The starting design was a 121-residue nanobody, lying across a helix and a neighboring strand of its target, a ComGF family competence protein from Psychrobacillus. No experimental measurements were involved; every structure and binding effect here is a computational prediction.

Target: MVLIMWSLYTTEKKVTDPQEVEWGLFIQYVEAYLNNVDSIMVQKSQPGIRFIKEGEEFDVEYASNVIRKQKNRLGNEPLLLNVQALKVSMEGQNITFFVTFFNGQQKEHTMYVTYSK

Starting design: QVQLVESGGGLVQAGGSLRLSCAASGYTSSIYFWGWFRQAPGKEREGVAAMTERLGLTLYADSVKGRFTISRDKGKNTVYLQMDSLKPEDTATYYCAALASDPSGRWSYQWGQGTQVTVSS

The two are predicted to dock like this:
Amino acid sequence: MVLIMWSLYTTEKKVTDPQEVEWGLFIQYVEAYLNNVDSIMVQKSQPGIRFIKEGEEFDVEYASNVIRKQKNRLGNEPLLLNVQALKVSMEGQNITFFVTFFNGQQKEHTMYVTYSK
Amino acid sequence: QVQLVESGGGLVQAGGSLRLSCAASGYTSSIYFWGWFRQAPGKEREGVAAMTERLGLTLYADSVKGRFTISRDKGKNTVYLQMDSLKPEDTATYYCAALASDPSGRWSYQWGQGTQVTVSS
């Protein structure tokens, strides 16, 4: 079992509410997919990213109050719930997610993308 | 509405073990993730462990890494916290939390009422 700690996903040493937990789990999930990608782009038609990994296409994108994942444009796997808005930017190999939740809280995290060659 | 009920707390000597359980009841069609939090008197509540229901991804607080293990019975709306090598500083009220849906499909955070864990030296 891989032990993952909150300090990798937040500037706080202690997590005091469940939304911080949800955020940490979401970030862990997305970062696991962003190593050795074949290609990646910020989507134009809706907030999100599209990437190719091992020959398969993935979307991580805002849809209907969640951030969801699709594989080859199929499915609707919720990764983060109660999302009011998502903004994504990319600079070099850094992708930043800016998320506003319906309770007004805002979260930001920058992820590093590595390419398969 | 989802209700979370913890059990398994108690008194244990340092170095001992306890296993906490948390069961969801009432309307429980979907649980997105489980969390365990704790709060000692005079201190802030802190997250201890969490896991997603579907994929089993886990997170742990630094203070419990390697000593505590979160697990669940997939599909049975129950989560566990195995606590080994307990220390007096683990003494706290332990709370189960979950992100769960109601019948209308709305997701909200739910809390149990807590179970006391006391670790004597």

Residues are numbered sequentially along each chain, not by an antibody scheme. The nanobody's Phe33, in CDR1, rested on the target helix at Pro18, Val21, Glu22 and Leu25, while its Tyr32 reached the strand at Pro78 and Leu79. CDR2 covered the target's Leu25, Gln28, Tyr29 and Glu77, and CDR3 spanned Pro18 to Asn82. The framework held the target loop around Val15 and Thr16, partly through backbone hydrogen bonds. Each candidate carried swaps in the nanobody and was compared with the working design, the best up to that point.

The Leu99Ile+Tyr109Ile variant was predicted to bind far less tightly than the start, and it could not be placed reliably. In CDR3, Leu99 had touched the target's Glu22 and Leu81, while Tyr109 lay against Pro18 and Gln19 and hydrogen-bonded to Glu22. Isoleucine cannot make that side-chain bond, which may have contributed.

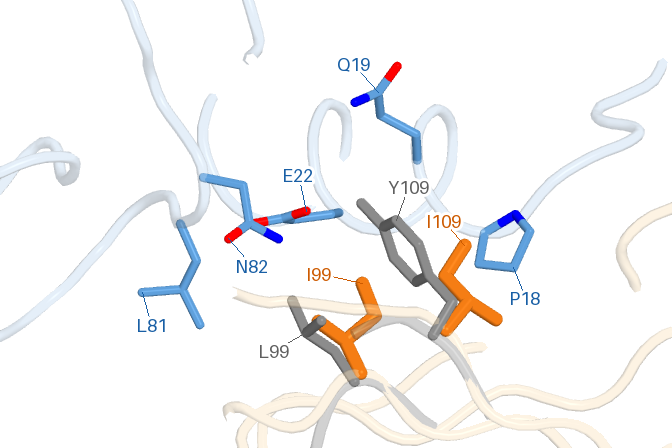
Leu99Ile+Tyr109Ile laid onto the earlier pose near target Pro18, Glu22 and Leu81, with old side chains gray, new ones orange and target residues blue. In every panel, a dashed line is a polar contact in that particular model; only those that persist from model to model count as bonds in the text.

In the model, Ala50Gln+Tyr109Lys appeared to leave the binder much worse at binding, with no dependable pose. Glutamine may have crowded the target's Val21, where the small CDR2 alanine had sat. Lysine could in principle pair with Glu22, but it offers Pro18 no ring.

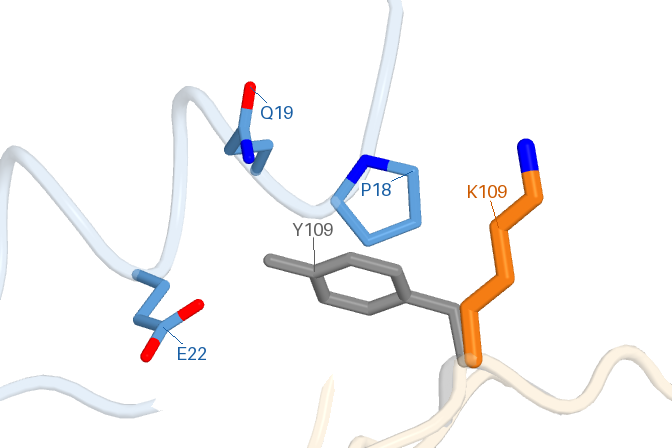
Tyr109Lys laid onto the earlier pose, beside target Pro18, Gln19 and Glu22.

Tyr32Gln+Arg54Thr+Leu57Phe was computed to be highly unfavorable for binding and gave no trustworthy placement. It removed the ring lying on the target's Pro78, Leu79 and Leu81, gave up Arg54's salt bridge to Glu77, and added bulk beside Tyr29. Their separate costs could not be told apart.

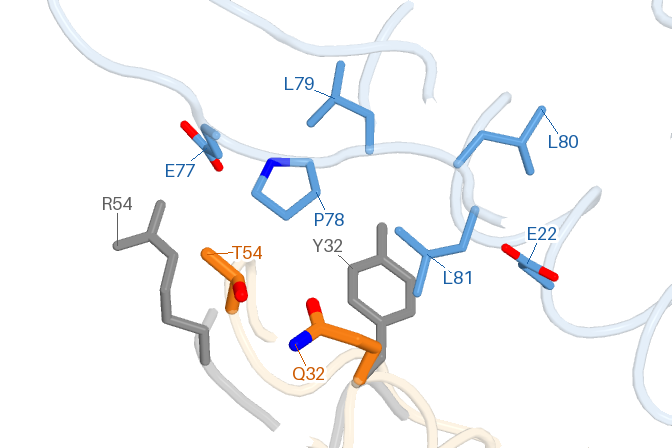
Tyr32Gln+Arg54Thr laid onto the earlier pose, near target Glu77, Pro78, Leu79 and Leu81.

The Phe33Tyr+Leu59Phe candidate was expected to bind much more weakly, and its position was uncertain. Phe33 had sat closely against the target helix, perhaps leaving little room for a hydroxyl. Leu59, in CDR2, had met the target's Ile4, Gly24 and Leu25, and it too grew larger.

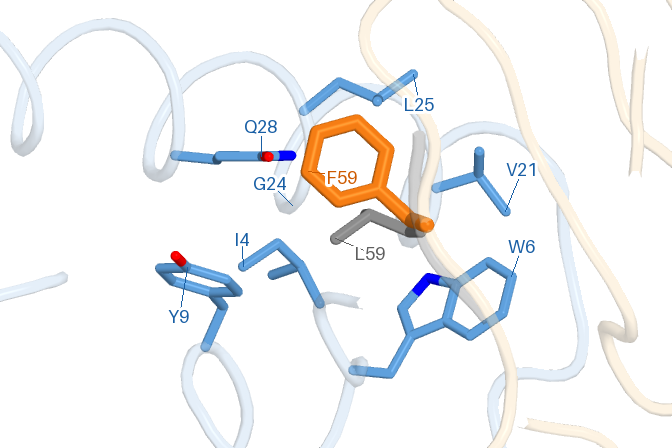
Leu59Phe laid onto the earlier pose, among target Ile4, Gly24 and Leu25.

Tyr32Arg+Arg54Phe+Leu59Asn left the modelled binder far worse at binding, without a convincing pose. It put a charge against the target's nonpolar Pro78 and Leu81 and an amide against Leu25, both plausibly costly, and removed the charge that had paired with Glu77.

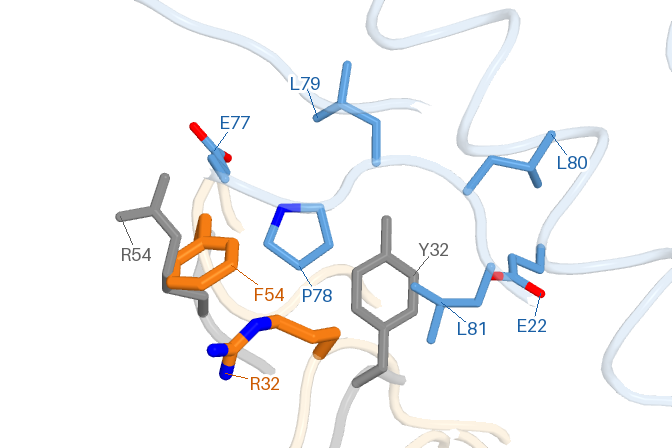
Tyr32Arg+Arg54Phe with target Glu77, Pro78, Leu79 and Leu81.

Phe33Ala+Arg54Ala was strongly unfavorable for predicted binding, again with no reliable placement. A methyl group could hardly cover the helix face from Pro18 to Leu25 as the phenyl ring had, nor could one form a salt bridge with the target's Glu77.

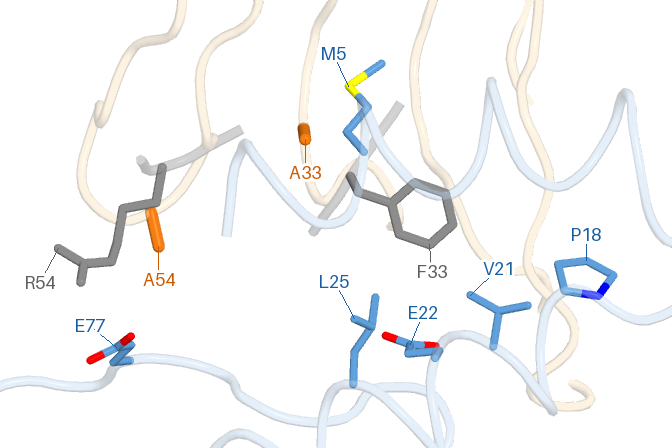
Phe33Ala+Arg54Ala with target Pro18, Val21, Glu22, Leu25 and Glu77.

The Tyr32Phe+Arg54Ile+Trp107Tyr variant was predicted to bind more tightly than the start. Phe32 lost tyrosine's hydrogen bonding to the target backbone, but stayed on Pro78, Leu79 and Leu81 and also reached Glu22. Tyr107, like the tryptophan, touched Leu81 and bonded through its backbone to Asn82. Ile54 made no lasting contact, so the Glu77 salt bridge was apparently dispensable here. No single swap could be credited, and all three entered the working design.

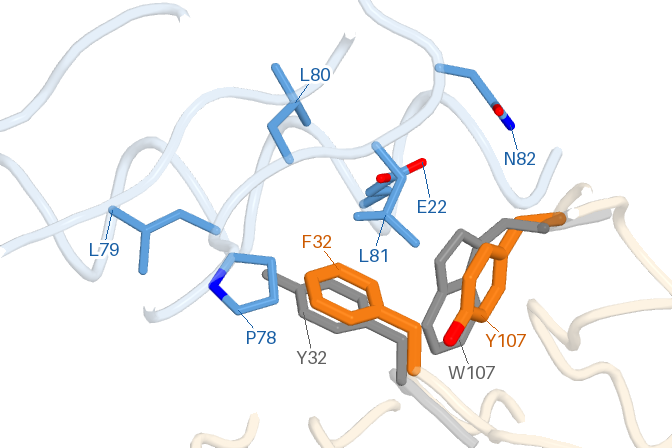
Tyr32Phe+Trp107Tyr with target Glu22, Pro78, Leu79, Leu81 and Asn82.

In the model, Thr28Ile+Thr52Arg+Leu59Phe seemed to leave binding no better or worse, and it was not kept. The binder's position 28 stayed off the target. Arg52 traded threonine's contact with Leu25 for hydrogen bonds to the backbone of Pro78 and Leu79. Phe59 met Val21 instead of the patch Leu59 now covered, formed by Trp6, Leu8, Gly24, Leu25 and Gln28. Backbone bonds to the target's Gln28 and Asn82 disappeared, so gains and losses may have cancelled.

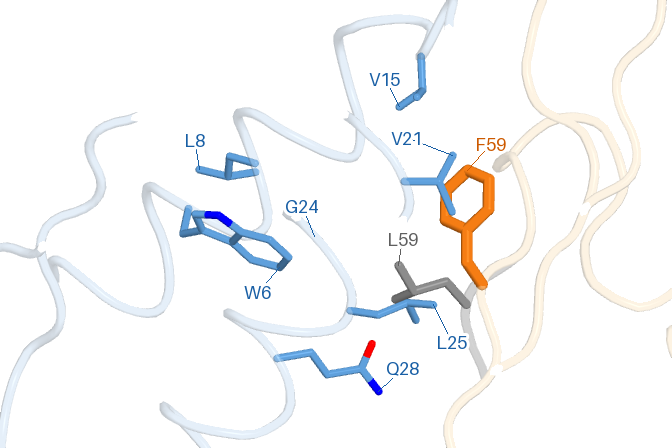
Leu59Phe with target Trp6, Leu8, Val21, Leu25 and Gln28.

Thr52Arg+Leu57Pro was computed to be roughly neutral for binding and was also set aside. Arg52 lay along the target's Leu25 and Tyr29, formed a salt bridge with Glu77 and bonded to the Pro78 backbone. Pro57 kept leucine's contact with Tyr29 and added Gln28. However, the binder's Leu55 came away from Tyr29 and Glu77, possibly offsetting those gains.

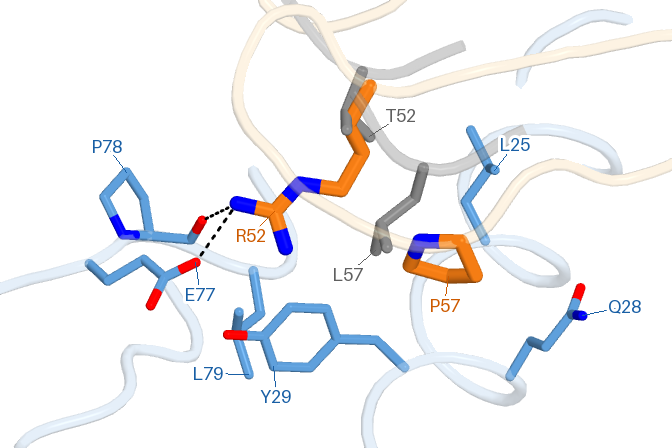
Thr52Arg+Leu57Pro with target Leu25, Gln28, Tyr29, Glu77 and Pro78.

The Phe33Glu+Leu59Trp+Leu99Glu candidate was expected to bind far less tightly than the working design and had no credible pose. Both new carboxylates replaced nonpolar side chains that had touched the target's Glu22, inviting repulsion and the cost of burying charge. Tryptophan also added considerable bulk near Gly24 and Leu25.

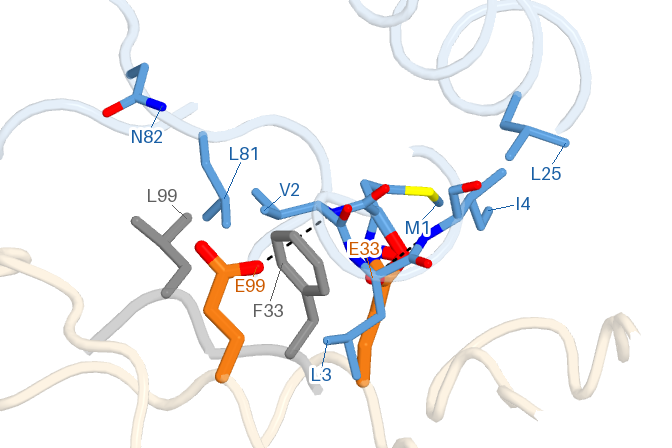
Phe33Glu+Leu99Glu with target Leu25, Leu81, Asn82 and the N-terminal residues.

Phe32His+Phe33Leu appeared to make the modelled binder worse at binding. The more polar His32 held the target's Pro78 and Leu81 but lost Glu22 and Leu79, while Leu33 kept only Glu22. The binder's Tyr109 gained a hydrogen bond to the Pro18 backbone, but Phe37 and Arg45 released the target's Thr16, suggesting that the disturbance spread to the framework.

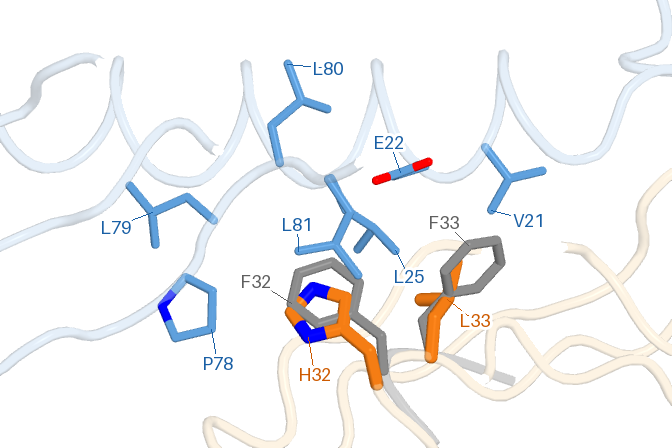
Phe32His+Phe33Leu with target Val21, Glu22, Leu25, Pro78 and Leu81.

Phe32Tyr+Phe33Ala+Tyr107Trp was predicted to be very unfavorable for binding, with an unresolved pose. Two of these swaps simply restored starting residues that had sat against the target's Leu81. That made the loss of Phe33's ring from the helix the likeliest cause, though it was not tested alone.

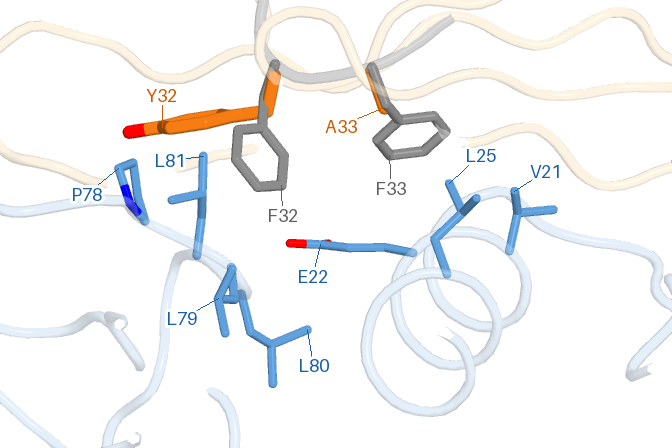
Phe32Tyr+Phe33Ala laid onto the earlier pose, near target Val21, Glu22, Leu25 and Leu81.

The Phe33Leu+Ala50Tyr+Thr52Asn variant bound much less tightly in the prediction. Leu33 again reached only the target's Glu22, and Asn52 merely grazed Leu25. Tyr50 pressed on Val21, which alanine had only brushed, while the framework's Phe37 lost Val21 and Arg45 lost its bond to Thr16. New contacts from the binder's Leu55 and Leu57 to Leu25 evidently did not compensate.

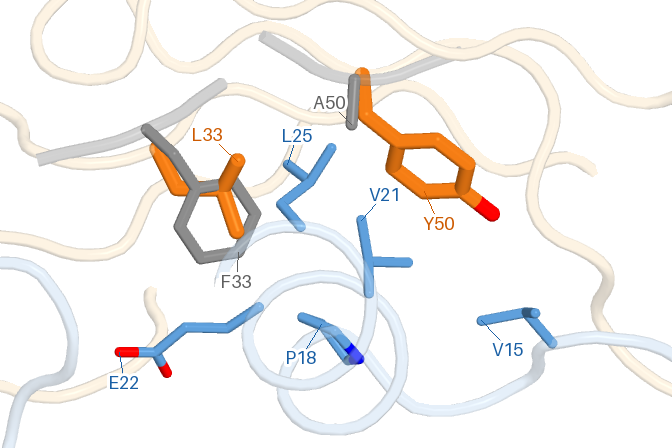
Phe33Leu+Ala50Tyr with target Pro18, Val21, Glu22 and Leu25.

In the model, Phe32Thr+Leu59Ile left the binder substantially worse at binding. Thr32 retained only the target's Leu81, and Ile59 only Leu8 and Leu25. Framework packing on Thr16 and the binder's backbone bond from Thr58 to Gln28 also went. These β-branched side chains seemed unable to cover the same surfaces.

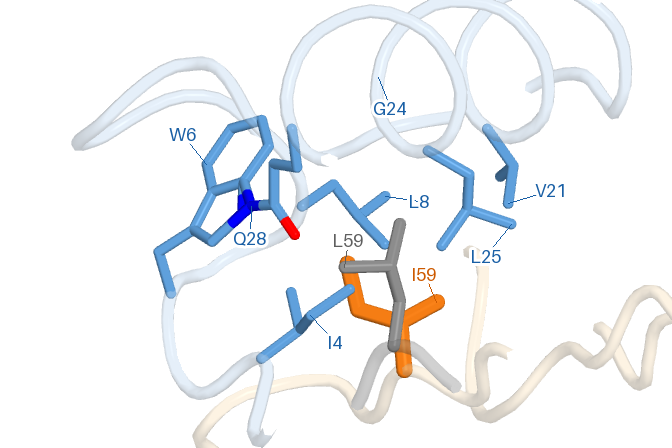
Leu59Ile with target Trp6, Leu8, Gly24, Leu25 and Gln28.

Phe32Val+Tyr107Leu was computed to be markedly unfavorable for binding and could not be positioned with confidence. Both swaps took an aromatic ring off the target's Leu81. Since valine and leucine are nonpolar, size and shape probably mattered here beyond hydrophobicity alone.

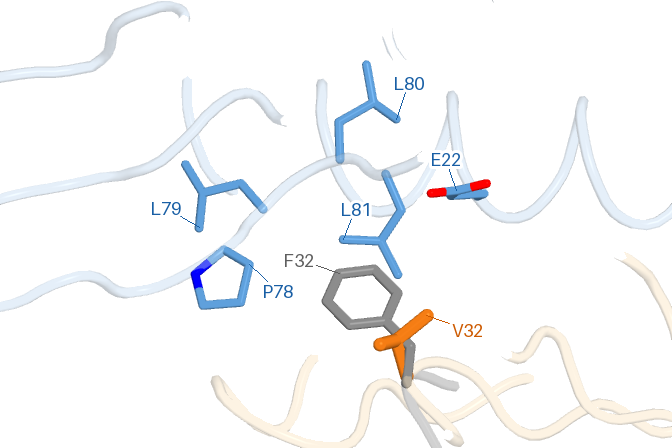
Phe32Val laid onto the earlier pose, beside target Pro78, Leu79 and Leu81.

The Leu57Tyr+Leu99Met candidate was predicted to bind far more weakly than the working design. Tyr57 still met the target's Tyr29, and Met99 kept Leu81 but lost Glu22. The binder's Phe33 slipped off Val21, and its Phe37 off Thr16. These modest changes did not fully explain so large a drop.

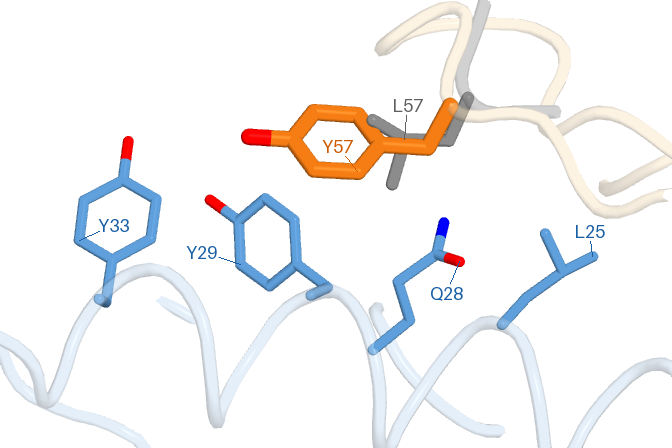
Leu57Tyr with target Leu25, Gln28, Tyr29 and Tyr33.

Thr52Arg+Leu55Arg+Leu57Pro appeared to leave the modelled binder better at binding. Arg52 lay on the target's Leu25, Tyr29 and Leu79, bonded to the Pro78 backbone and paired with Glu77, while Pro57 covered Gln28 and Tyr29. Arg55 replaced leucine's packing on Tyr29 and Glu77 with its own salt bridge to Glu77, although Thr58's backbone bond to Gln28 was lost. The other two swaps had been neutral together, so Leu55Arg made the difference in this setting, plausibly by matching the acidic partner. All three were carried forward.

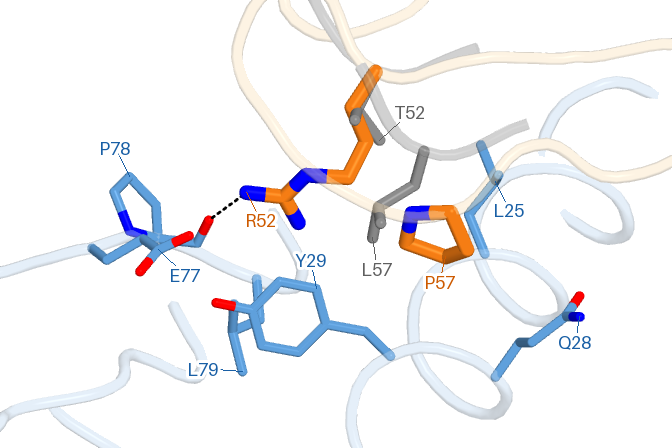
Thr52Arg+Leu57Pro with target Leu25, Tyr29, Glu77, Pro78 and Leu79.

Ser29Pro+Leu59Phe was favorable for predicted binding, and both swaps joined the working design. Phe59 bridged the target's Val21 and Leu25, where leucine had met Gly24 and Leu25. The binder's Ile54 reached Glu77 and its Pro57 reached Leu25, while Phe33 left Pro18. Pro29, like the serine, stayed clear of the target, though it might have stiffened CDR1. Leu59Phe had also appeared in weaker and neutral candidates, so the gain could not be assigned to it alone.

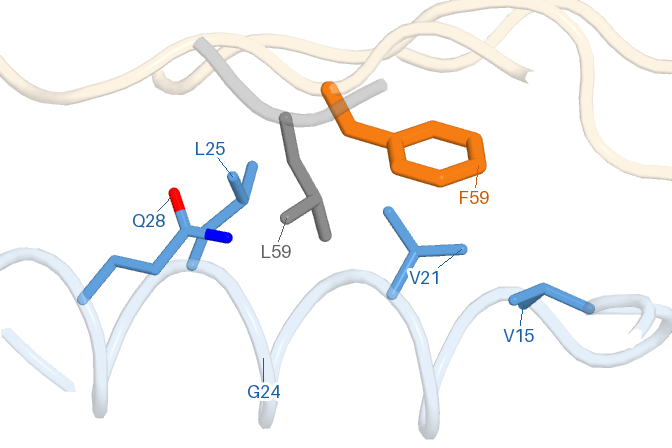
Leu59Phe with target Val21, Gly24 and Leu25.

The Phe32Leu+Phe33Leu+Tyr109Lys variant was expected to bind far less tightly than the working design, and no reliable pose emerged. It stripped rings from the target strand, the helix face and Pro18 all at once, and removed the tyrosine hydroxyl that had been available to Glu22.

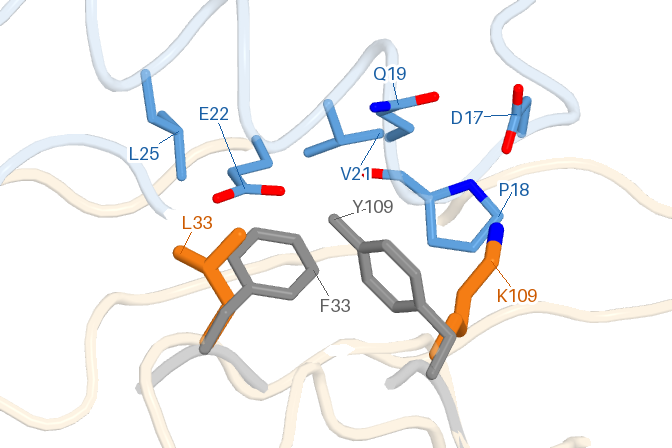
Tyr109Lys+Phe33Leu laid onto the earlier pose, near target Pro18, Val21, Glu22 and Leu25.

The best design overall therefore carried Ser29Pro+Tyr32Phe+Thr52Arg+Arg54Ile+Leu55Arg+Leu57Pro+Leu59Phe+Trp107Tyr. It was predicted to bind far better than the start, with a confidently modelled interface.

Final design: QVQLVESGGGLVQAGGSLRLSCAASGYTPSIFFWGWFRQAPGKEREGVAAMREIRGPTFYADSVKGRFTISRDKGKNTVYLQMDSLKPEDTATYYCAALASDPSGRYSYQWGQGTQVTVSS

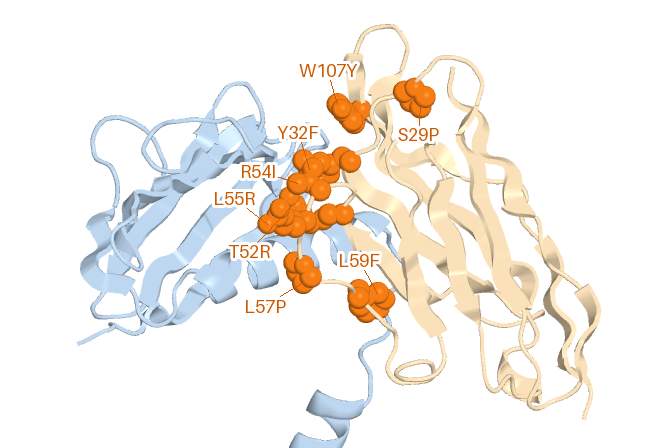
The whole final complex, with the target pale blue, the binder pale orange and side chains that differ from the start as orange spheres.

For this target, the predictions favored an aromatic core on the binder: Phe32 on the target's Pro78, Leu79 and Leu81, Phe33 on Val21, Glu22 and Leu25, Tyr107 beside Leu81, and Tyr109 lying on Pro18 and Gln19 while bonding to Glu22. The binder's Leu99 added nonpolar cover for Leu81, and its unchanged Phe37, Arg45, Gly47 and Trp111 held the target from Val15 to Pro18.

In CDR2, they favored a combination of Arg52 reaching the strand backbone, Arg55, and nonpolar Pro57 and Phe59 against the helix. Positive charge near the target's Glu77 seemed useful, although neither arginine's salt bridge persisted in the final model, where Ile54 touched that residue.

The predictions argued against replacing Phe33 or Tyr109, putting smaller or more polar side chains at binder position 32, enlarging Ala50, or setting acidic groups beside the target's Glu22. Because the swaps always came in groups, these preferences remain inferences from combinations.